Q: An aspartate on a helix of the target, an EthD domain-containing protein from Sphingomonadales, takes hydrogen bonds from a serine and an asparagine of a 90-residue minibinder.

The target: MLKAMVLLKRRPDLTVAQFREIYETGHAKLGERLLTGRAVRYMRRYLNGIPNPVTGVPEETEYDVATEMWFADRESFESAMAMLGTPEIMAEVAADEETLFDRSRNRFFTLEERESACVAEAAE

The starting binder: SREELERELAREVREIAEAYLRAFEEAFRRGAYNSEALNEAAREYVRRAKRVIERGLRRGLEEALDRLASDPRYGSAFYNAYLRVRRARR

Computed backbone of the complex, before any changes:
């Protein structure tokens, strides 16, 4: 499993509510169409800020969403990246993203995961 | 007439979409090294789409805009622009 993640910031003239609505009804539908048959999972992890623990003041978050795309293997990931690099698809994605993101802040990653065993106390 | 205004709106939406695609592909073909030109073409498309939408709404052409925003030819970029302008209204 290869997991890719992108951190995205909304355009300054959008509220969080407007951003999430347009992402789910517009941009995510584009992503579903392009990734169907290619990605194993496609998900948006919208970020809800927690007040700064030092100051106690709610602060504007650096990013609004961590979007993840999971691929069965590196071949599937590379095939999807090659498809997204074609000029017509790049044009479609670029115009869409200009409506929604501050694109200079887009940050792309692949993930390496390490997991610890944790046991929550059972309630009875 | 309303029908003439709706045809003009549809023509304009098609024209800005076609102009954008050609500009983007030409910049890309000349050398993907000019990423600012590619980004500027996308920003210009969004600016033009928003102006067309604003004018259509002022002229009471919301039903025609709804149809255009749902048309797969114009993709999510036009839909997003329409939703932004429509939600920004009071």
């Amino acid at each position: 499993m290869l997991k890719a993640m992108v951190l995205l910031k909304r355009r300054p003239d959008l509220t969080v509510a407007q951003f999430r609505e347009i992402y789910e009804t517009g941009h995510a539908k584009l992503g579903e169409r392009l990734l169907t048959g290619r990605a194993v999972r496609y998900m948006r992890r919208y970020l809800n800020g927690i007040p700064n623990p030092v100051t106690g003041v709610p602060e504007e978050t650096e990013y609004d969403v961590a979007t993840e795309m999971w691929f069965a293997d590196r071949e599937s990931f590379e095939s999807a990246m090659a498809m997204l690099g074609t000029p017509e698809i790049m044009a479609e994605v670029a115009a869409d993203e200009e409506t929604l993101f501050d694109r200079s802040r887009n940050r792309f990653f692949t993930l390496e995961e390490r997991e610890s065993a944790c046991v929550a106390e059972a309630a009875e | 007439s309303r029908e003439e205004l709706e045809r003009e709106l549809a023509r304009e939406v098609r024209e800005i979409a076609e102009a954008y695609l050609r500009a983007f592909e030409e910049a890309f073909r000349r050398g993907a090294y000019n990423s600012e030109a590619l980004n500027e073409a996308a920003r210009e498309y969004v600016r033009r789409a928003k102006r067309v939408i604003e004018r259509g709404l002022r002229r009471g052409l919301e039903e025609a805009l709804d149809r255009l925003a749902s048309d797969p030819r114009y993709g999510s970029a036009f839909y997003n622009a329409y939703l932004r302008v429509r939600r920004a209204r009071r």

What surrounds that aspartate?

A: All structures and binding effects here are computed predictions, not measurements. The aspartate is target D96. Binder helix 4 covers it and reaches target I22 and G26, helix 1 lies against target P87, M90 and A91, and helix 2 meets target E98 and R103. Each trial makes swaps in the template, the best binder so far.

Q: Does the binder bind better with F to M at position 24 and L to I at position 83?

A: No, it is predicted to bind about the same, so the template stays. On helix 1, M24 keeps the ring's contact with target A91 but loses M90. On helix 4, I83 keeps target I22 but loses E21. Both sites seem to tolerate another hydrophobic side chain.

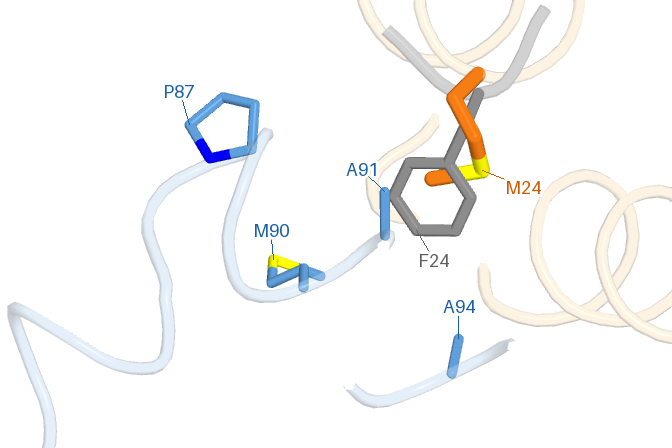
F to M at position 24 near target P87, M90, A91 and A94, with the old side chain gray, the new orange and the target blue. Dashes in these pictures mark polar contacts in a single prediction; the text follows the consensus of the predictions, so the two can differ.

Q: Do Y to M at position 20 and F to M at position 24 improve binding?

A: No, predicted binding is far worse. Binder Y20, on helix 1, lies against target A91 and A95 and hydrogen-bonds to the A91 backbone, whereas methionine keeps only the A91 packing. Binder M24 trades target M90 for P87. Since M24 is tolerated in the previous trial, losing Y20 is the likelier cause.

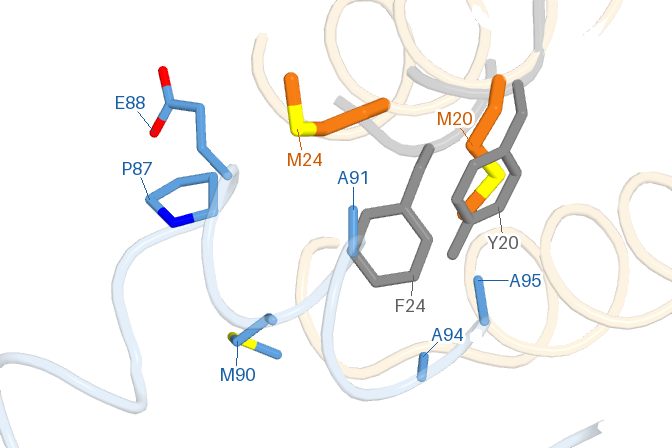
Methionine swaps at positions 20 and 24, near target P87, M90, A91 and A95.

Q: After S to Y at position 76 and R to W at position 84, does it bind more or less avidly?

A: Far less avidly, the predictions say. On helix 4, S76 sits against target G26 and bonds to D96. Tyrosine loses that bond and spreads onto target K29 and L30. Tryptophan stays by target L14 and T99, but gives up the arginine's salt bridge to D13 and hydrogen bond to the T99 backbone. Added bulk seems a poor substitute for these polar links.

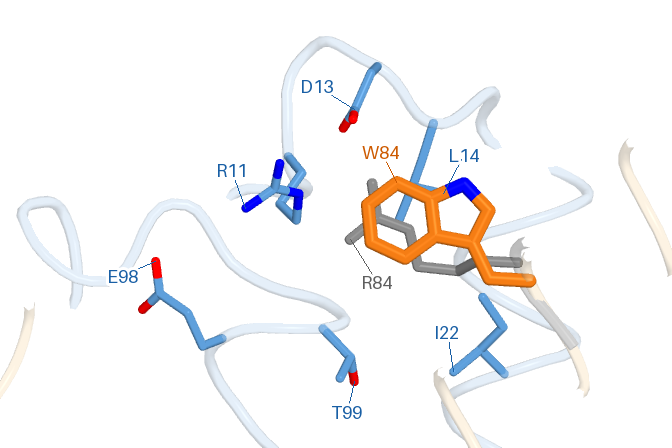
R to W at position 84, near target R11, D13, L14 and T99.

Q: Is binding preserved with L to T at position 21 and S to D at position 76?

A: No, it is predicted to fall sharply, and the binder cannot be placed reliably. Binder L21, on helix 1, only grazes target A91 in the template. An aspartate at 76 would face target D96, so repulsion is plausible, though neither swap is tested alone.

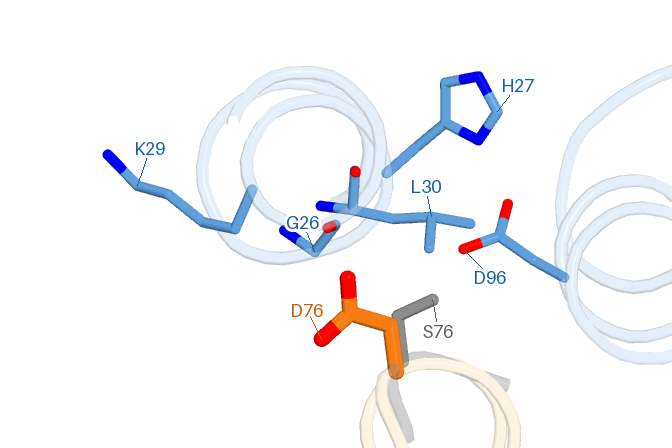
S to D at position 76, laid onto the template's pose near target G26 and D96.

Q: Would E to P at position 25 with F to W at position 28 bind weaker than the template, or stronger?

A: Much weaker, as modelled. Tryptophan covers target P87 and M90 just as phenylalanine does, and proline removes a like charge near target E88, so the contacts don't explain the drop. Proline lacks a backbone NH and may disturb helix 1.

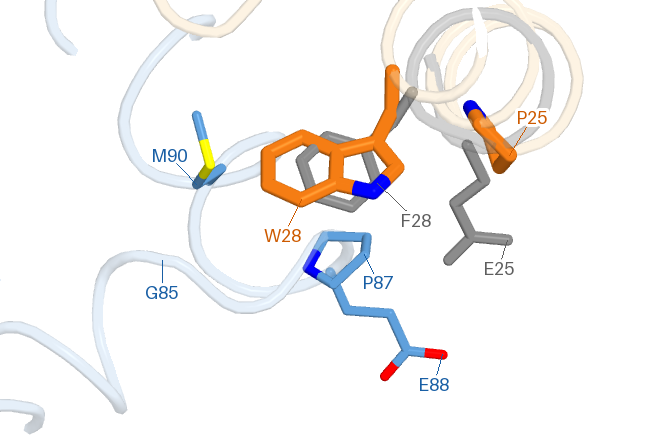
E to P at position 25 and F to W at position 28, near target P87, E88 and M90.

Q: Does it bind better with S to R at position 76 and A to I at position 88?

A: No, far worse by prediction. Arginine reaches target K29 and abandons G26 and D96, while binder Y79 loses its hydrogen bond to target T25. Position 88, also on helix 4, merely brushes target Q18 before and D13 after. A long side chain may not fit where the serine sits.

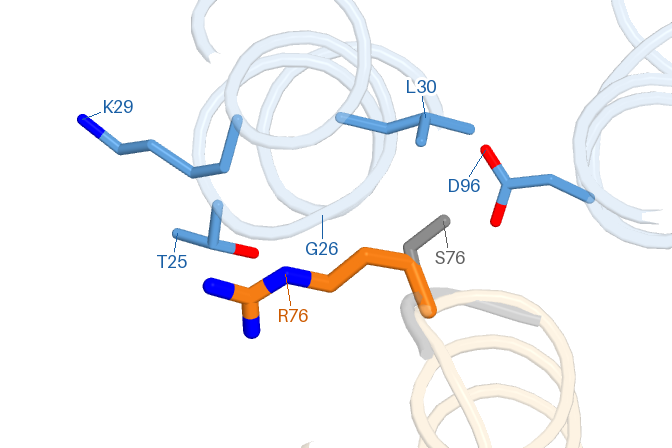
S to R at position 76, near target T25, G26, K29 and D96.

Q: Do Y to D at position 33 and K to R at position 50 make it bind better?

A: Yes, predicted binding goes up, and both swaps enter the template. The contacts offer no reason. Binder position 33, in a loop, has no lasting target contact either way, and position 50, on helix 2, loses only a faint touch on target D13.

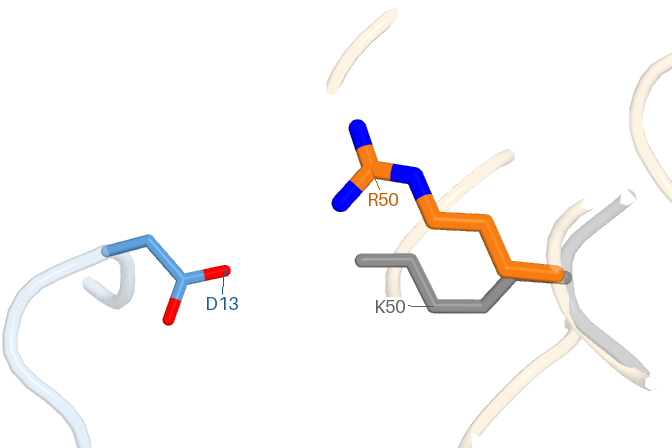
K to R at position 50, with target D13.

Q: After Y to R at position 20 and A to F at position 77, is binding more or less avid?

A: Far less avid in the model, with no trustworthy bound structure. In the template, binder Y20 rests on target A91 and A95, and A77, on helix 4, tucks against target A95 and D96. Arginine may suit those alanines poorly, and phenylalanine may crowd a tight spot.

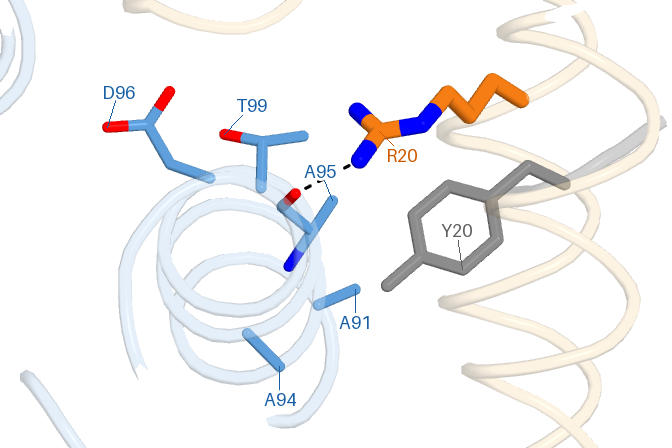
Y to R at position 20, near target A91, A94 and A95.

Q: Is binding preserved with N to G at position 39 and N to A at position 80?

A: No, computed binding is greatly reduced, and the binder shifts. On helix 2, N39 hydrogen-bonds to target R103. On helix 4, N80 lies against target I22 and bonds to D96 and T99. Neither replacement holds a steady contact, which suggests that the lost bonds help set the binder's position.

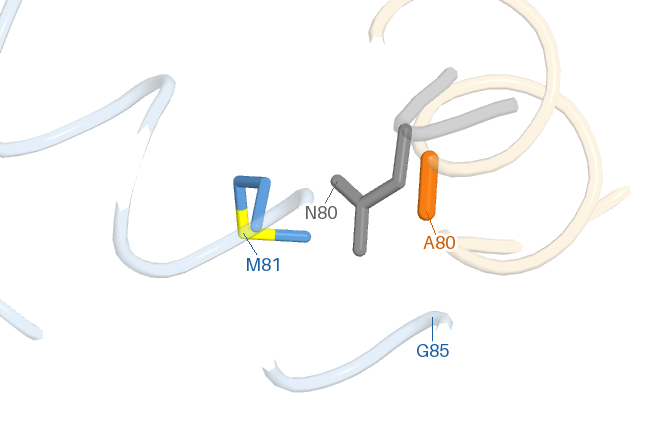
N to A at position 80, with the old binder laid onto the new pose, near target M81 and G85.

Q: Would F to Y at position 24 with A to V at position 77 bind weaker or stronger?

A: Much weaker is the expectation, and no dependable pose emerges. Tyrosine would bring a hydroxyl to the nonpolar target M90 and A91, and valine would add branching against target A95 and D96. Either could spoil a close fit.

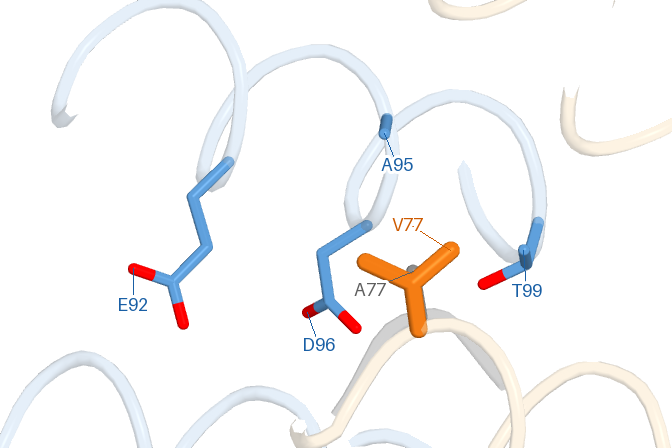
A to V at position 77, near target E92, A95, D96 and T99.

Q: Does it bind better with L to F at position 21 and F to Y at position 24?

A: No, predicted binding is far worse. Neither new ring settles on the target. Binder F28 also loses target P87 and M90, while binder L38 picks up target M90 and A91. Helix 1 appears to lose its seat on this patch.

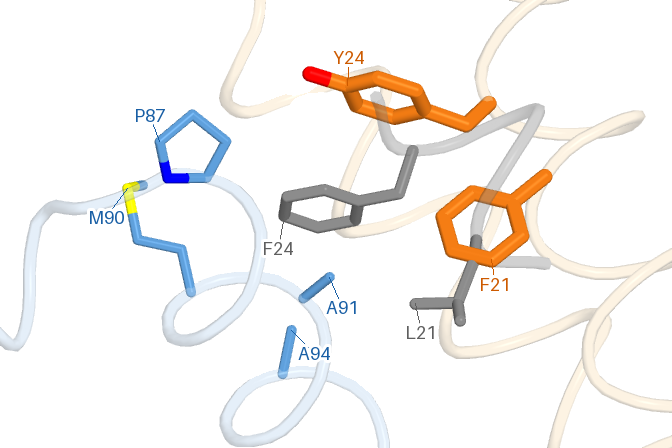
L to F at position 21 and F to Y at position 24, near target P87, M90 and A91.

Q: Do N to D at position 39 and R to L at position 87 improve binding?

A: Yes, modelled binding goes up, and both swaps join the template. Aspartate turns the hydrogen bond with target R103 into a salt bridge, despite the like charge of target E98 nearby. Leucine, on helix 4, gives up a salt bridge with target E21 to lie across Q18, E21 and I22, while binder L83 loses target E21. Charge pairing, nonpolar packing or both could supply the gain.

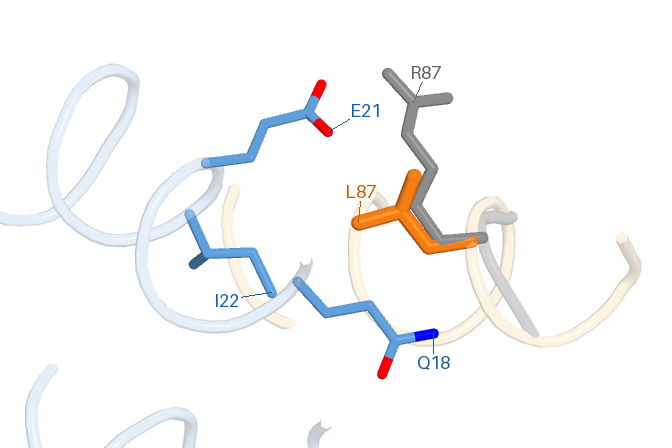
R to L at position 87, near target Q18, E21 and I22.

Q: After L to H at position 83 and L to K at position 87, does it bind more or less avidly?

A: Far less avidly, by computation, and its placement is uncertain. Both leucines cover target I22 in the template. The starting binder accommodates arginine at 87, so charge there seems an incomplete explanation. Removing both leucines may leave I22 with too little nonpolar cover.

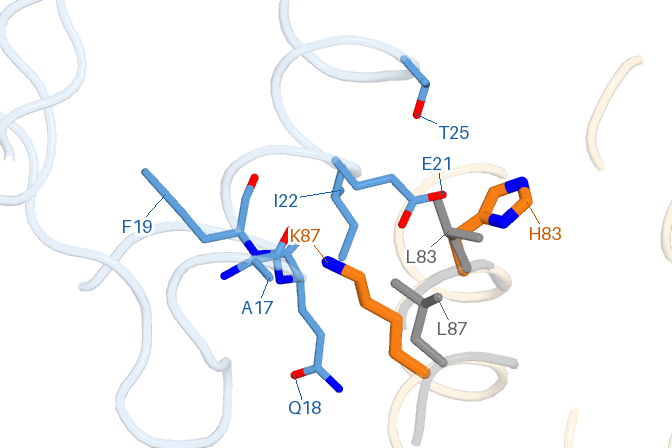
L to H at position 83 and L to K at position 87, laid onto the template's pose near target Q18, E21 and I22.

Q: Is binding preserved with Y to F at position 20 and A to Y at position 42?

A: No, it is predicted to drop steeply, without a reliable pose. Phenylalanine lacks the hydroxyl for bonding to the target A91 backbone. Binder A42, on helix 2, sits against target A94 and E98, where tyrosine may be too large. The two effects can't be separated.

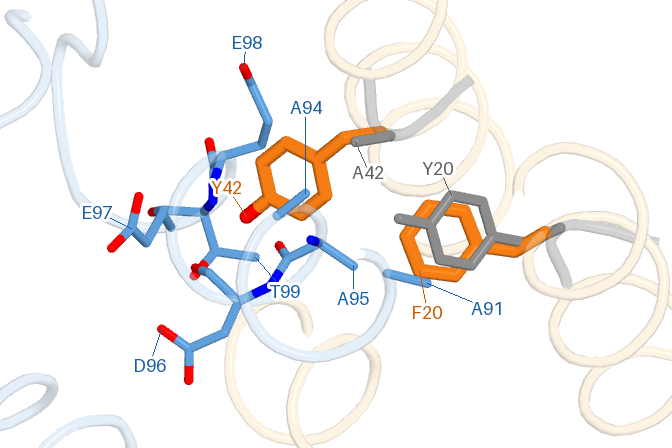
Y to F at position 20 and A to Y at position 42, laid onto the template's pose near target A91, A94 and E98.

Q: Would S to D at position 76 with A to L at position 88 bind weaker or stronger?

A: Much weaker, the model suggests, with no clear docking arrangement. Binder A88 only skims target Q18. Aspartate at 76 now fares badly alongside different peripheral swaps, which strengthens the inference that target D96 repels it.

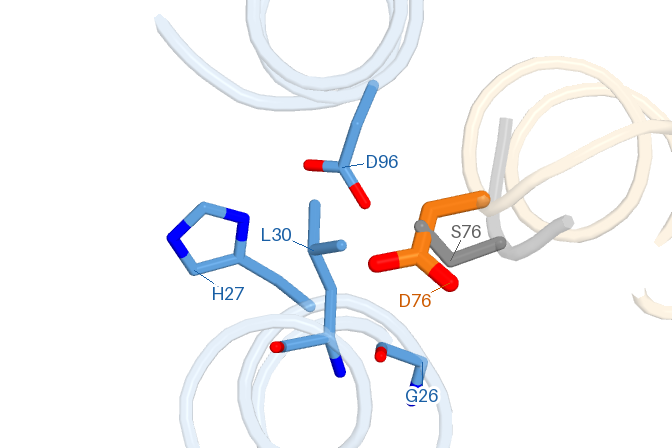
S to D at position 76, laid onto the template's pose near target G26, H27, L30 and D96.

Q: Does it bind better with L to A at position 21 and D to Q at position 39?

A: No, predicted binding is about the same, and the template stays. Alanine loses a glancing contact with target A91. Glutamine only brushes target E98 and R103, shedding both the repulsion and the salt bridge, which may offset each other.

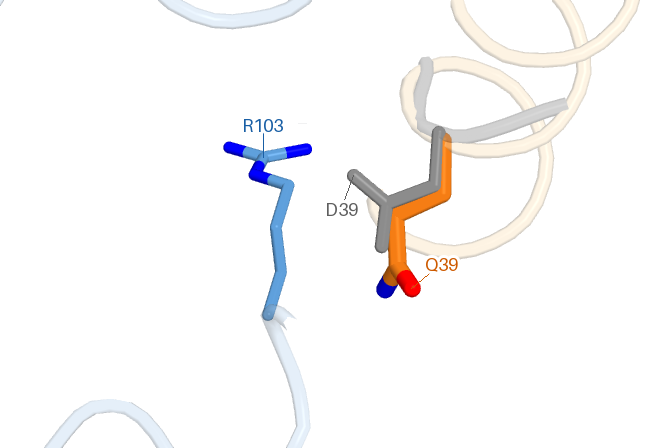
D to Q at position 39, with target R103.

Q: Which design comes out best overall?

A: The one carrying Y to D at position 33, N to D at position 39, K to R at position 50 and R to L at position 87. It is predicted to bind far better than the start, with a confidently modelled interface.

Its sequence: SREELERELAREVREIAEAYLRAFEEAFRRGADNSEALDEAAREYVRRARRVIERGLRRGLEEALDRLASDPRYGSAFYNAYLRVRLARR

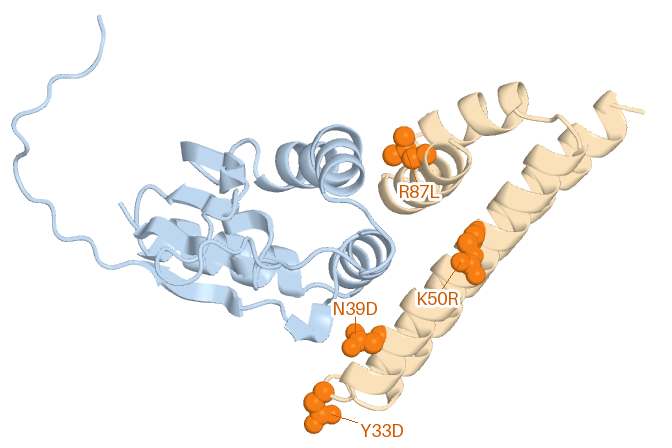
The final complex, with the target pale blue, the binder pale orange and the changed side chains as orange spheres.

Q: What does this target want from a binder?

A: The predictions favor small residues where the helices meet closely, with polar groups matched to partners. On the binder, that means S76 and N80 bonding to target D96, A77 against target A95, and A42 against target A94. Binder Y20 bonds to the target A91 backbone, Y79 to target T25, and R84 to target D13 and T99.

They also favor nonpolar cover: binder F24 and F28 over target P87, M90 and A91, and binder L83 and L87 over target I22. Methionine at 24 and isoleucine at 83 appear acceptable, as does either aspartate or glutamine at 39.

Because the swaps come in pairs, the warnings are inferences. The predictions discourage bulk or charge at binder position 76, larger residues at 42 and 77, tyrosine at 24, proline in helix 1, polar residues at both 83 and 87, and removing the hydrogen-bonding groups at 20, 80 and 84.